Researcher: What is the target, and what are the starting sequences?

Modeller: The target is a NERD domain-containing protein from an unclassified Fibrobacter; the stretch used may be one domain of it. The binder is a 64-residue minibinder. Every structure and binding effect discussed here is computed: plausible, but a prediction and not a measurement.

Target sequence: MDTVLLHETGIYVFETKNISGAISGSIEQKQWSQIVNSRASHSFYNPVLQNMGHMRALLHKLHVRLEKTPIYSFIVFSDRCTLRLAPVSGTFGRGDDCWRLLHLSELKGVLKESMMKRPSIYHSKQLETWWKELQSCVNVDESVKKSHAESIQRLHHHN
Starting binder sequence: MSEEEKKKKLKELDKAIKEYEESEDDDDGLLDALLILLQMGPDVADAIVNQGKKKGKKVYIIVN

Co-folded model of the target and the binder:
């Protein structure tokens, strides 16, 4: 599971691809192509399908259905690449904007607009319940939490 | 990512979280924090943002 934002307007699930080159493929293809230069190319798993798998696993853990849950898939590519794909957005049978391909530099504006056009339907209690369910599945370690706090506090004092 | 870049990003993350916590009805700090977390990728294990602390409003970011 990569990055998930639990927000009052919905669940936002992010798959990041920090790669360069020209990216080609289609939503239906399991493998997409990364053309690095005239003689080098690589294939990689379709990130829309990959993140759809993450979304399905998340929905299953939260005991909710895709059709009735405002959940959105964002596939975020490095600004170093060129996306040679169409379409760059589509639905999972629930309406527009269920998934979207974009570059990192576009994300703040698109996400802000996405949140602004959608109703605030989840209260803090619901978000907290989901967060706790996800934490119990991830098995968050006390030493990890302690290390995080120490790292932030030590930005100024380390070395 | 280099240690210098990681330290800079963590400082920026702390600033974004503080801005989010101090502002009312503005998600800019939250979105800035999210962008920083997405850019850090594997280095994020040491930088967990679990919830916003705005007045009566809670938001959660889970990073794997």
């Amino acid at each position: 599971m990569d990055t998930v934002l639990l927000h009052e307007t919905g669940i936002y699930v992010f798959e990041t691809k920090n790669i360069s080159g020209a990216i080609s493929g289609s939503i239906e293809q399991k493998q997409w192509s990364q053309i690095v230069n005239s003689r080098a190319s690589h294939s990689f798993y379709n990130p829309v399908l990959q993140n759809m798998g993450h979304m399905r696993a998340l929905l299953h853990k939260l005991h909710v259905r895709l059709e009735k849950t405002p959940i959105y898939s964002f596939i975020v590519f490095s600004d170093r690449c060129t996306l040679r794909l169409a379409p760059v957005s589509g639905t999972f049978g629930r309406g527009d904007d269920c998934w979207r391909l974009l570059h990192l530099s576009e994300l703040k504006g698109v996400l802000k607009e996405s949140m602004m056009k959608r109703p605030s339907i989840y209260h803090s209690k619901q978000l907290e319940t989901w967060w706790k369910e996800l934490q119990s599945c991830v098995n968050v370690d006390e030493s990890v939490k302690k290390s995080h706090a120490e790292s932030i506090q030590r930005l100024h004092h380390h070395n | 990512m280099s240690e210098e870049e990681k330290k800079k990003k963590l400082k920026e993350l702390d600033k974004a979280i503080k801005e989010y916590e101090e502002s009312e009805d503005d998600d800019d700090g939250l979105l800035d924090a999210l962008l920083i977390l997405l850019q850090m990728g594997p280095d994020v294990a040491d930088a967990i943002v679990n919830q916003g602390k705005k007045k009566g409003k809670k938001v959660y970011i889970i990073v794997n």

Researcher: How does the starting design sit?

Modeller: It uses its second helix and its last strand. On the helix, binder residues L30, L34 and L38 meet the target's L5, F14 and a T3/F14/T16 patch, while L31 and L35 lie along the target helix that carries L107, K108 and L111. Binder D28 and D32 form salt bridges with target K112 and K108. The binder's last strand pairs, backbone to backbone, with the target's edge strand: Y60 with L6, I62 with V4, N64 with D2. The Y60 and I62 side chains also reach target W131, and K57 and K58 form salt bridges with target E8 and E128.

Researcher: The first round combines L30F and L34R on the helix with K58E on the last strand. What happens?

Modeller: L30F, L34R and K58E together rank far worse, so the parent sequence stays as it is. The prediction settles on no reliable arrangement, so no new contacts can be read. In the parent, L30 touches target L5, L34 touches F14, and K58 pairs with E128. K58E probably sets two negative charges against each other, but the three replacements can't be separated.

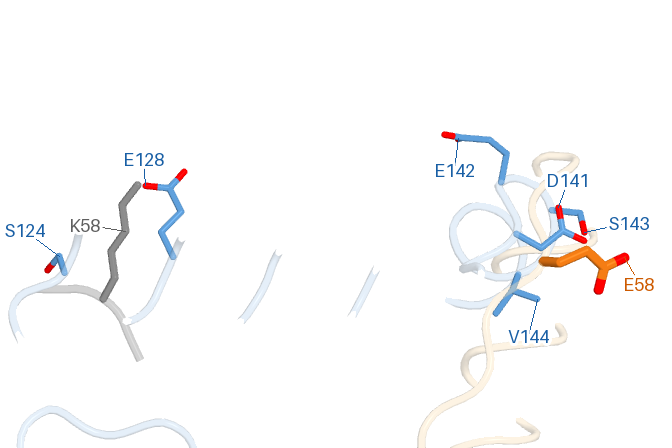
K58E, with the old side chain gray, the new one orange and target residues including S124 and E128 blue, the variant laid onto the earlier design's pose. Each close-up shows one of several predicted models, with close polar atoms joined by dashes; the text follows the consensus of the predictions, so the two can differ.

Researcher: Next, three lysines on the strands: N50K, Y60K and I62K.

Modeller: N50K, Y60K and I62K leave predicted affinity about the same, and the parent sequence is kept. The binder slides along the target's edge strand: position 60 now pairs with V4 instead of L6, and position 62 with D2 instead of V4. K60 still lies against W131 and L134, while K50 loses its hold on W131. Perhaps lysine's long, partly nonpolar chain helps the slid arrangement make up for what is lost.

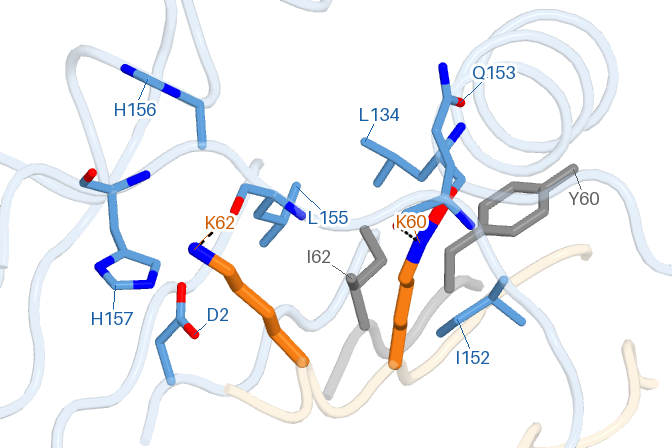
Y60K and I62K near target residues including D2 and L134, with the old binder laid onto the new pose.

Researcher: D46E is a single replacement in a loop. Does the extra length matter?

Modeller: D46E comes out level with the parent sequence, which carries on unchanged. D46 bonds through its backbone to target H148; E46 gives that up and forms a salt bridge with target K145 instead. The likely reading is an even trade, with the acid kept and a new basic partner found.

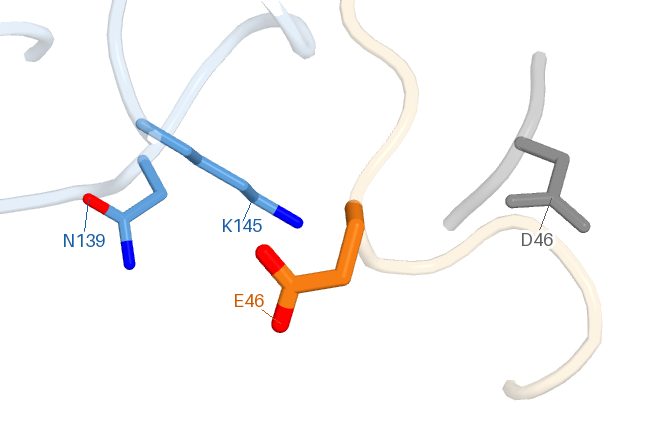
D46E near target residues N139 and K145, with the old binder laid onto the new pose.

Researcher: Now K57R, K58R and V63I, all on the last strand.

Modeller: There is no clear change in predicted binding for K57R, K58R and V63I, and the parent sequence stands. R57 keeps the salt bridge with target E8 and adds a hydrogen bond to H7. R58 keeps its salt bridge with E128 but loses the backbone bond to S124. V63 has only slight contact with D2 and T3, and so does I63. Both positive charges survive, which probably explains the tie.

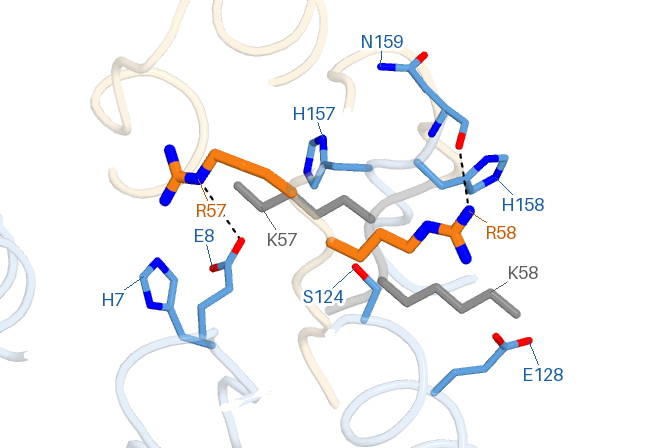
K58R and K57R near target residues including H7, E8, S124 and E128.

Researcher: This round puts D28F and L31F on the helix and K58I on the strand.

Modeller: D28F, L31F and K58I are predicted to destabilize the complex severely, so the parent sequence remains. No trustworthy arrangement emerges. What the parent has at these places is a D28 salt bridge with target K112, L31 against K108, L111, K112 and M115, and K58 paired with E128. Two charged partners are removed at once, a plausible cause, though L31F may share the blame.

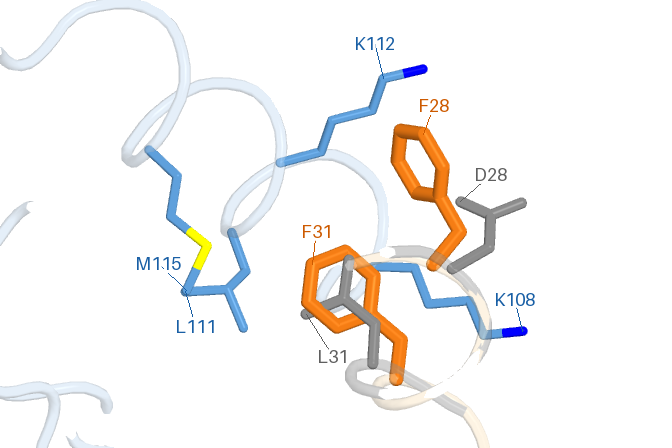
L31F and D28F near target residues K108, L111, K112 and M115.

Researcher: Two of those helix positions return with smaller changes, D28A and L31I, along with D46N in the loop.

Modeller: D28A, L31I and D46N rank about the same as the parent sequence, which is retained. A28 no longer reaches the target, so the salt bridge with K112 is gone. I31 holds all of L31's neighbours, and N46 trades the backbone bond to H148 for a light brush with V138. Isoleucine is as nonpolar as leucine and similar in size, which may be why that surface holds.

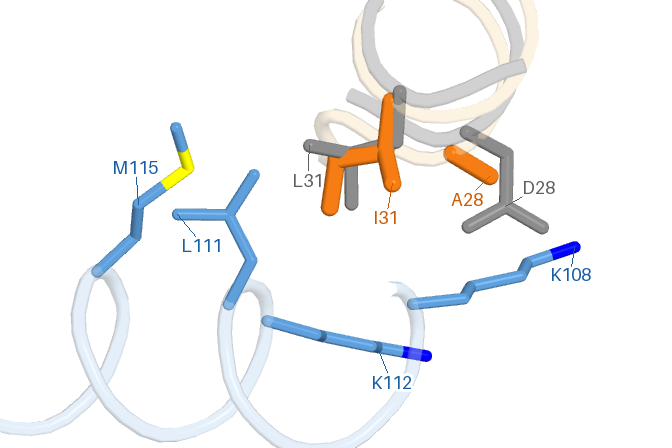
L31I and D28A near target residues K108, L111, K112 and M115.

Researcher: I61Q puts a polar side chain in the middle of the last strand. How does it fare?

Modeller: Predicted affinity is essentially unchanged by I61Q, and the parent sequence goes forward. I61 makes only light contact with target T3, V4 and L5, and Q61 touches T3 alone. The binder moves a little, and I62 loses its contact with L6. With so little resting on this side chain, its polarity probably counts for little.

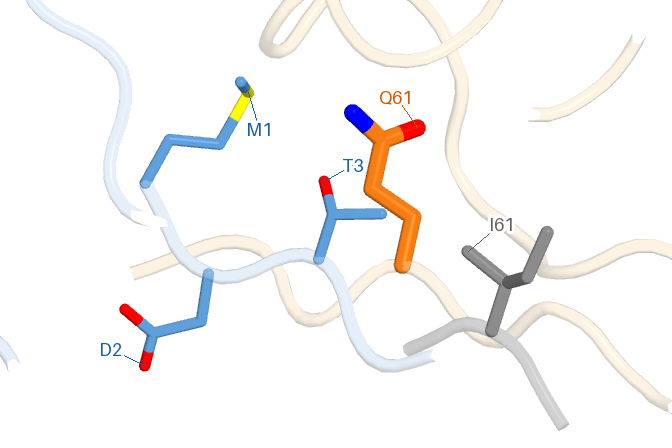
I61Q near target residues M1, D2 and T3, with the old binder laid onto the new pose.

Researcher: The next set is L35F on the helix, D46E in the loop and K58N on the strand.

Modeller: L35F, D46E and K58N come out behind in the prediction, and the parent sequence is unchanged. The binder shifts. F35 leaves target L107 and K108 for L104, while E46 and N58 hold nothing steadily. Asparagine has no charge to offer E128, a likely part of the loss. D46E is level on its own, but L35F and K58N can't be told apart here.

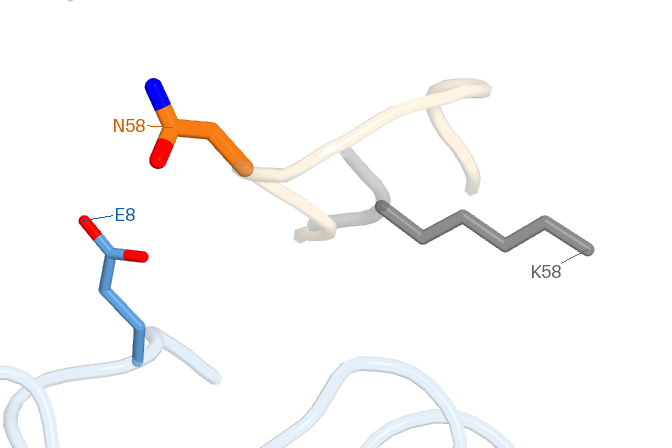
K58N near target residue E8, with the old binder laid onto the new pose.

Researcher: L30N tests one helix position alone.

Modeller: L30N ranks worse, and the parent sequence stays. L30 rests against target L5; N30 has no lasting contact, although binder V59 moves onto L5. A polar amide is probably a poor match for that nonpolar leucine.

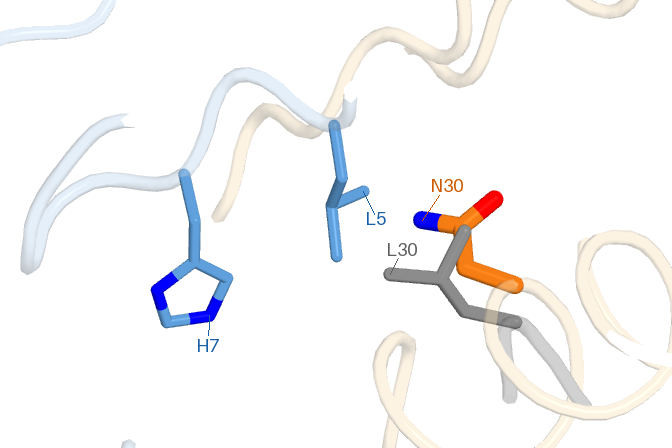
L30N near target residues L5 and H7.

Researcher: Y60K comes back, this time without companions.

Modeller: Y60K is again about even with the parent sequence, which is kept. Y60 pairs with L6 and touches L127, E128 and W131; K60 drops all of that and lies against H7. The binder shifts, and K58 now forms its salt bridge with target E8 instead of E128. That new charge pairing may offset the lost tyrosine contacts.

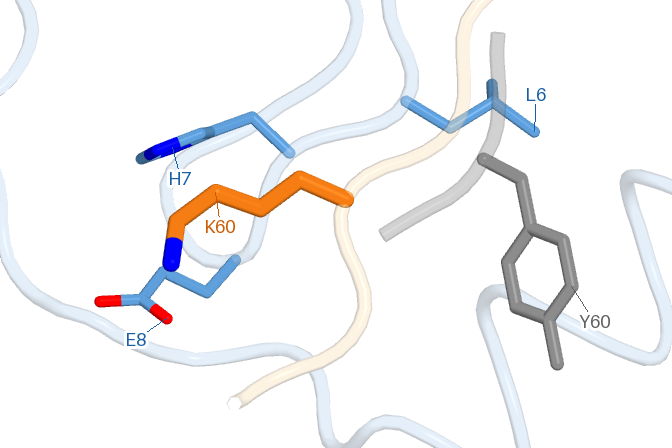
Y60K near target residues L6, H7 and E8, with the old binder laid onto the new pose.

Researcher: D32H is a single replacement on the helix.

Modeller: The complex is predicted to be strongly destabilized by D32H, so the parent sequence holds. D32 forms a salt bridge with target K108. With H32 no dependable arrangement is found. Histidine lacks aspartate's negative charge, so the likely cost is the partner for that lysine.

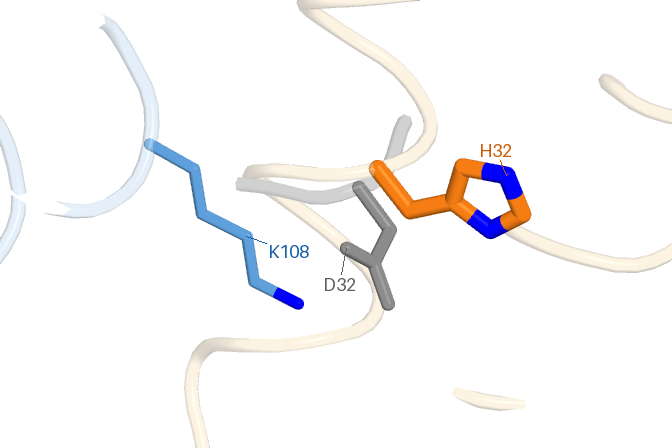
D32H near target residue K108.

Researcher: L13V lies on the first helix, away from the target. Does it register at all?

Modeller: L13V comes out far ahead in the prediction and becomes the new parent sequence. Neither L13 nor V13 has a lasting contact with the target. Elsewhere, binder D26 gains a salt bridge with K112, D28 touches K108 and V49 reaches W131, while I62 loses L134. These changes are modest, and they don't really explain so large a gain.

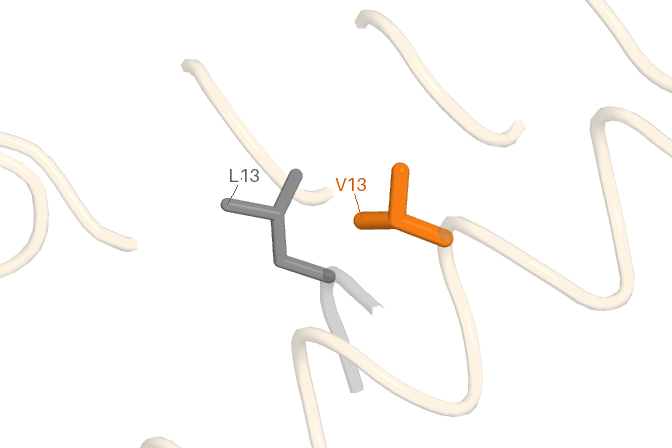
L13V, with no target residue close enough to be drawn.

Researcher: On that new parent, I62H changes the strand residue facing W131.

Modeller: Predicted affinity decreases with I62H, and the L13V parent sequence stays. H62 keeps the backbone pairing with V4 and the contact with W131, touches L134 and adds a hydrogen bond to Q135, but loses L6. The contacts don't settle the matter, since K62 came out level earlier, though with other replacements, in a slid arrangement and on the older parent.

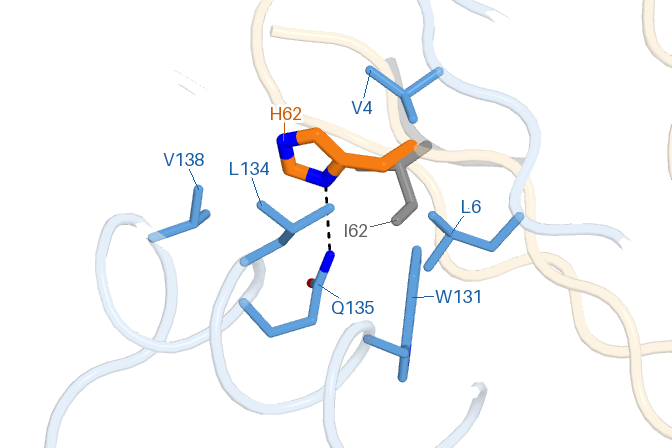
I62H near target residues V4, L6, W131, L134, Q135 and V138.

Researcher: The next round joins L38F on the helix to K58F and N64R on the strand.

Modeller: L38F, K58F and N64R rank far worse together, and the parent sequence is untouched. F38 keeps T3, F14 and T16 and extends to L104 and L107. F58, however, loses the salt bridge with E128, and R64 loses its backbone pairing with D2. The missing charge at 58 is a likely contributor, but the round doesn't isolate it.

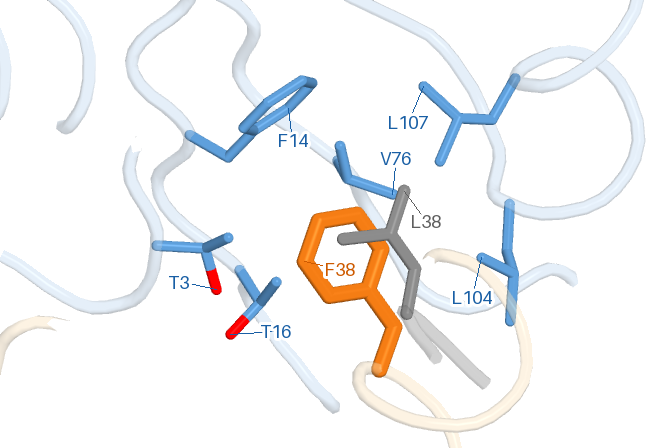
L38F near target residues T3, F14, T16, V76, L104 and L107.

Researcher: Q39E swaps a neutral side chain for a charged one of similar size.

Modeller: Q39E is predicted to destabilize the complex, so the parent sequence continues. Both Q39 and E39 lie against target L104, though the binder shifts. A full negative charge is probably less at home beside a leucine than a neutral amide is.

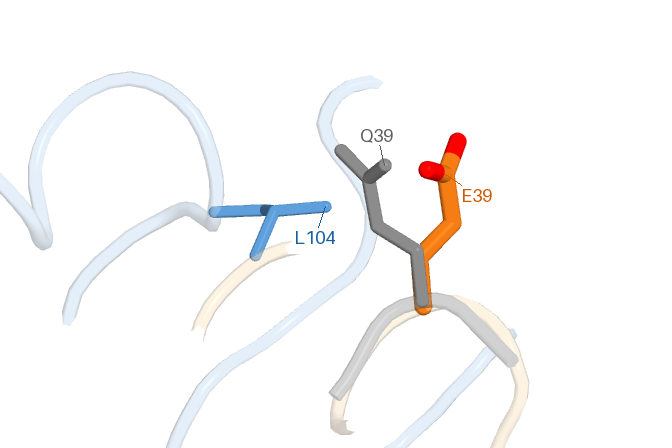
Q39E near target residue L104.

Researcher: K58L finally tests position 58 alone.

Modeller: K58L ranks worse, and the parent sequence is kept. L58 retains the backbone bond to S124 and the contact with that residue; what disappears is the salt bridge with E128. That points to the positive charge as the part that matters.

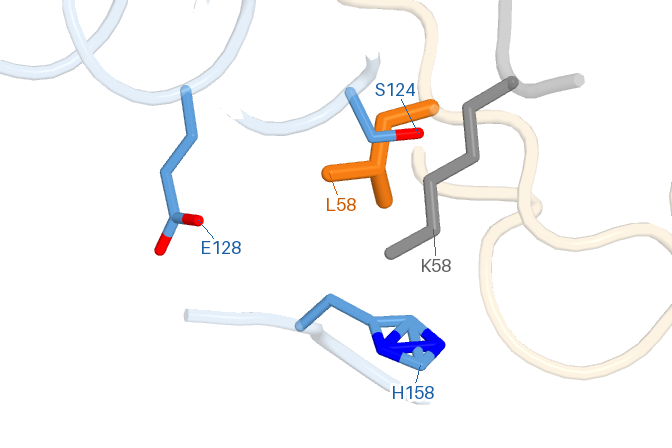
K58L near target residues S124, E128 and H158.

Researcher: And L38Q, alone on the helix?

Modeller: L38Q falls behind in the prediction, leaving the parent sequence in place. Q38 gains hydrogen bonds to T3 and T16 and still touches F14, but the salt bridges from binder D26 and D28 to K112 are lost. The new bonds apparently don't repay the loss of a nonpolar side chain at this patch.

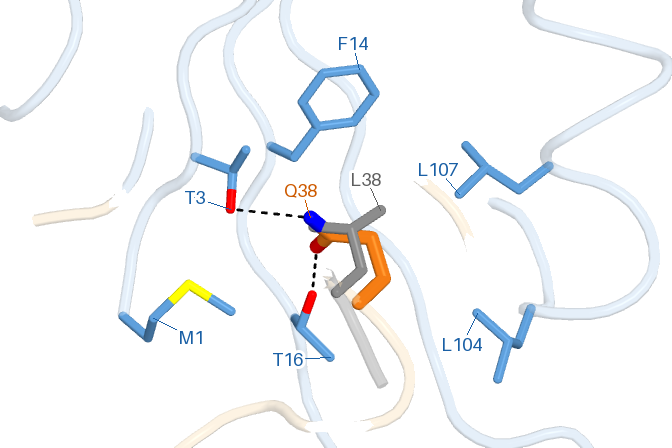
L38Q near target residues M1, T3, F14, T16, L104 and L107.

Researcher: This round takes L30F on the helix with V49F and N50V on the first strand.

Modeller: L30F, V49F and N50V together rank better, and they become the parent sequence. F30 keeps L30's contact with target L5. V49 touches only W131, whereas F49 also reaches L134, Q135, V138 and L155; V50 adds light contact with W131, R154 and L155. The D26 salt bridge with K112 is lost. A large aromatic side chain probably suits this mostly nonpolar pocket, but the round doesn't divide the credit.

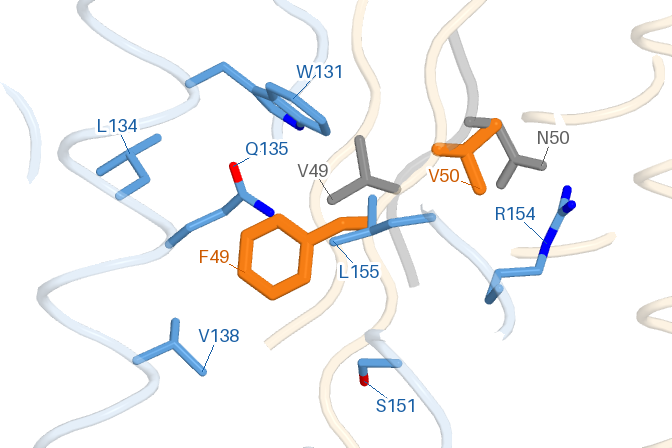
V49F and N50V near target residues W131, L134, Q135, V138, S151, R154 and L155.

Researcher: So which design is the overall best?

Modeller: It is this last parent sequence, carrying L13V, L30F, V49F and N50V. It ranks far better than the starting design, and its interface is predicted with confidence.

Final binder sequence: MSEEEKKKKLKEVDKAIKEYEESEDDDDGFLDALLILLQMGPDVADAIFVQGKKKGKKVYIIVN

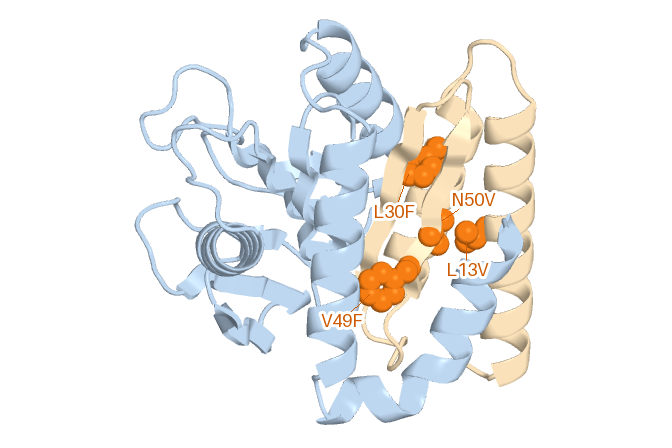
The whole final complex, target pale blue and binder pale orange, with the side chains that differ from the start as orange spheres.

Researcher: What does this target want from a binder?

Modeller: The predictions favor a nonpolar helix face with acids beside it. Position 30 should be nonpolar, because asparagine ranks worse there; phenylalanine appears in both a failed and a successful combination, so it is at least tolerated. Position 38 favors leucine over glutamine against T3, F14 and T16. Position 31 accepts isoleucine. Position 32 needs its negative charge for target K108, while D28 looks more expendable, since alanine is tolerated in a combination. Position 39 is better neutral.

On the last strand, position 58 wants a positive charge facing E128: arginine holds level in a combination, and leucine alone ranks worse. Position 62 favors isoleucine over histidine, though lysine's level result in a combination leaves doubt. Positions 60, 61 and 46 are forgiving, even though Y60 makes many contacts. On the first strand, an aromatic side chain at 49 looks promising against W131, L134, V138 and L155, with the credit shared among three replacements.

What to avoid is uncharged side chains at 32 and 58, and polar ones at 30 and 38. L13V adds a caution: a large predicted gain can come from a residue that never touches the target, for reasons the contacts don't show.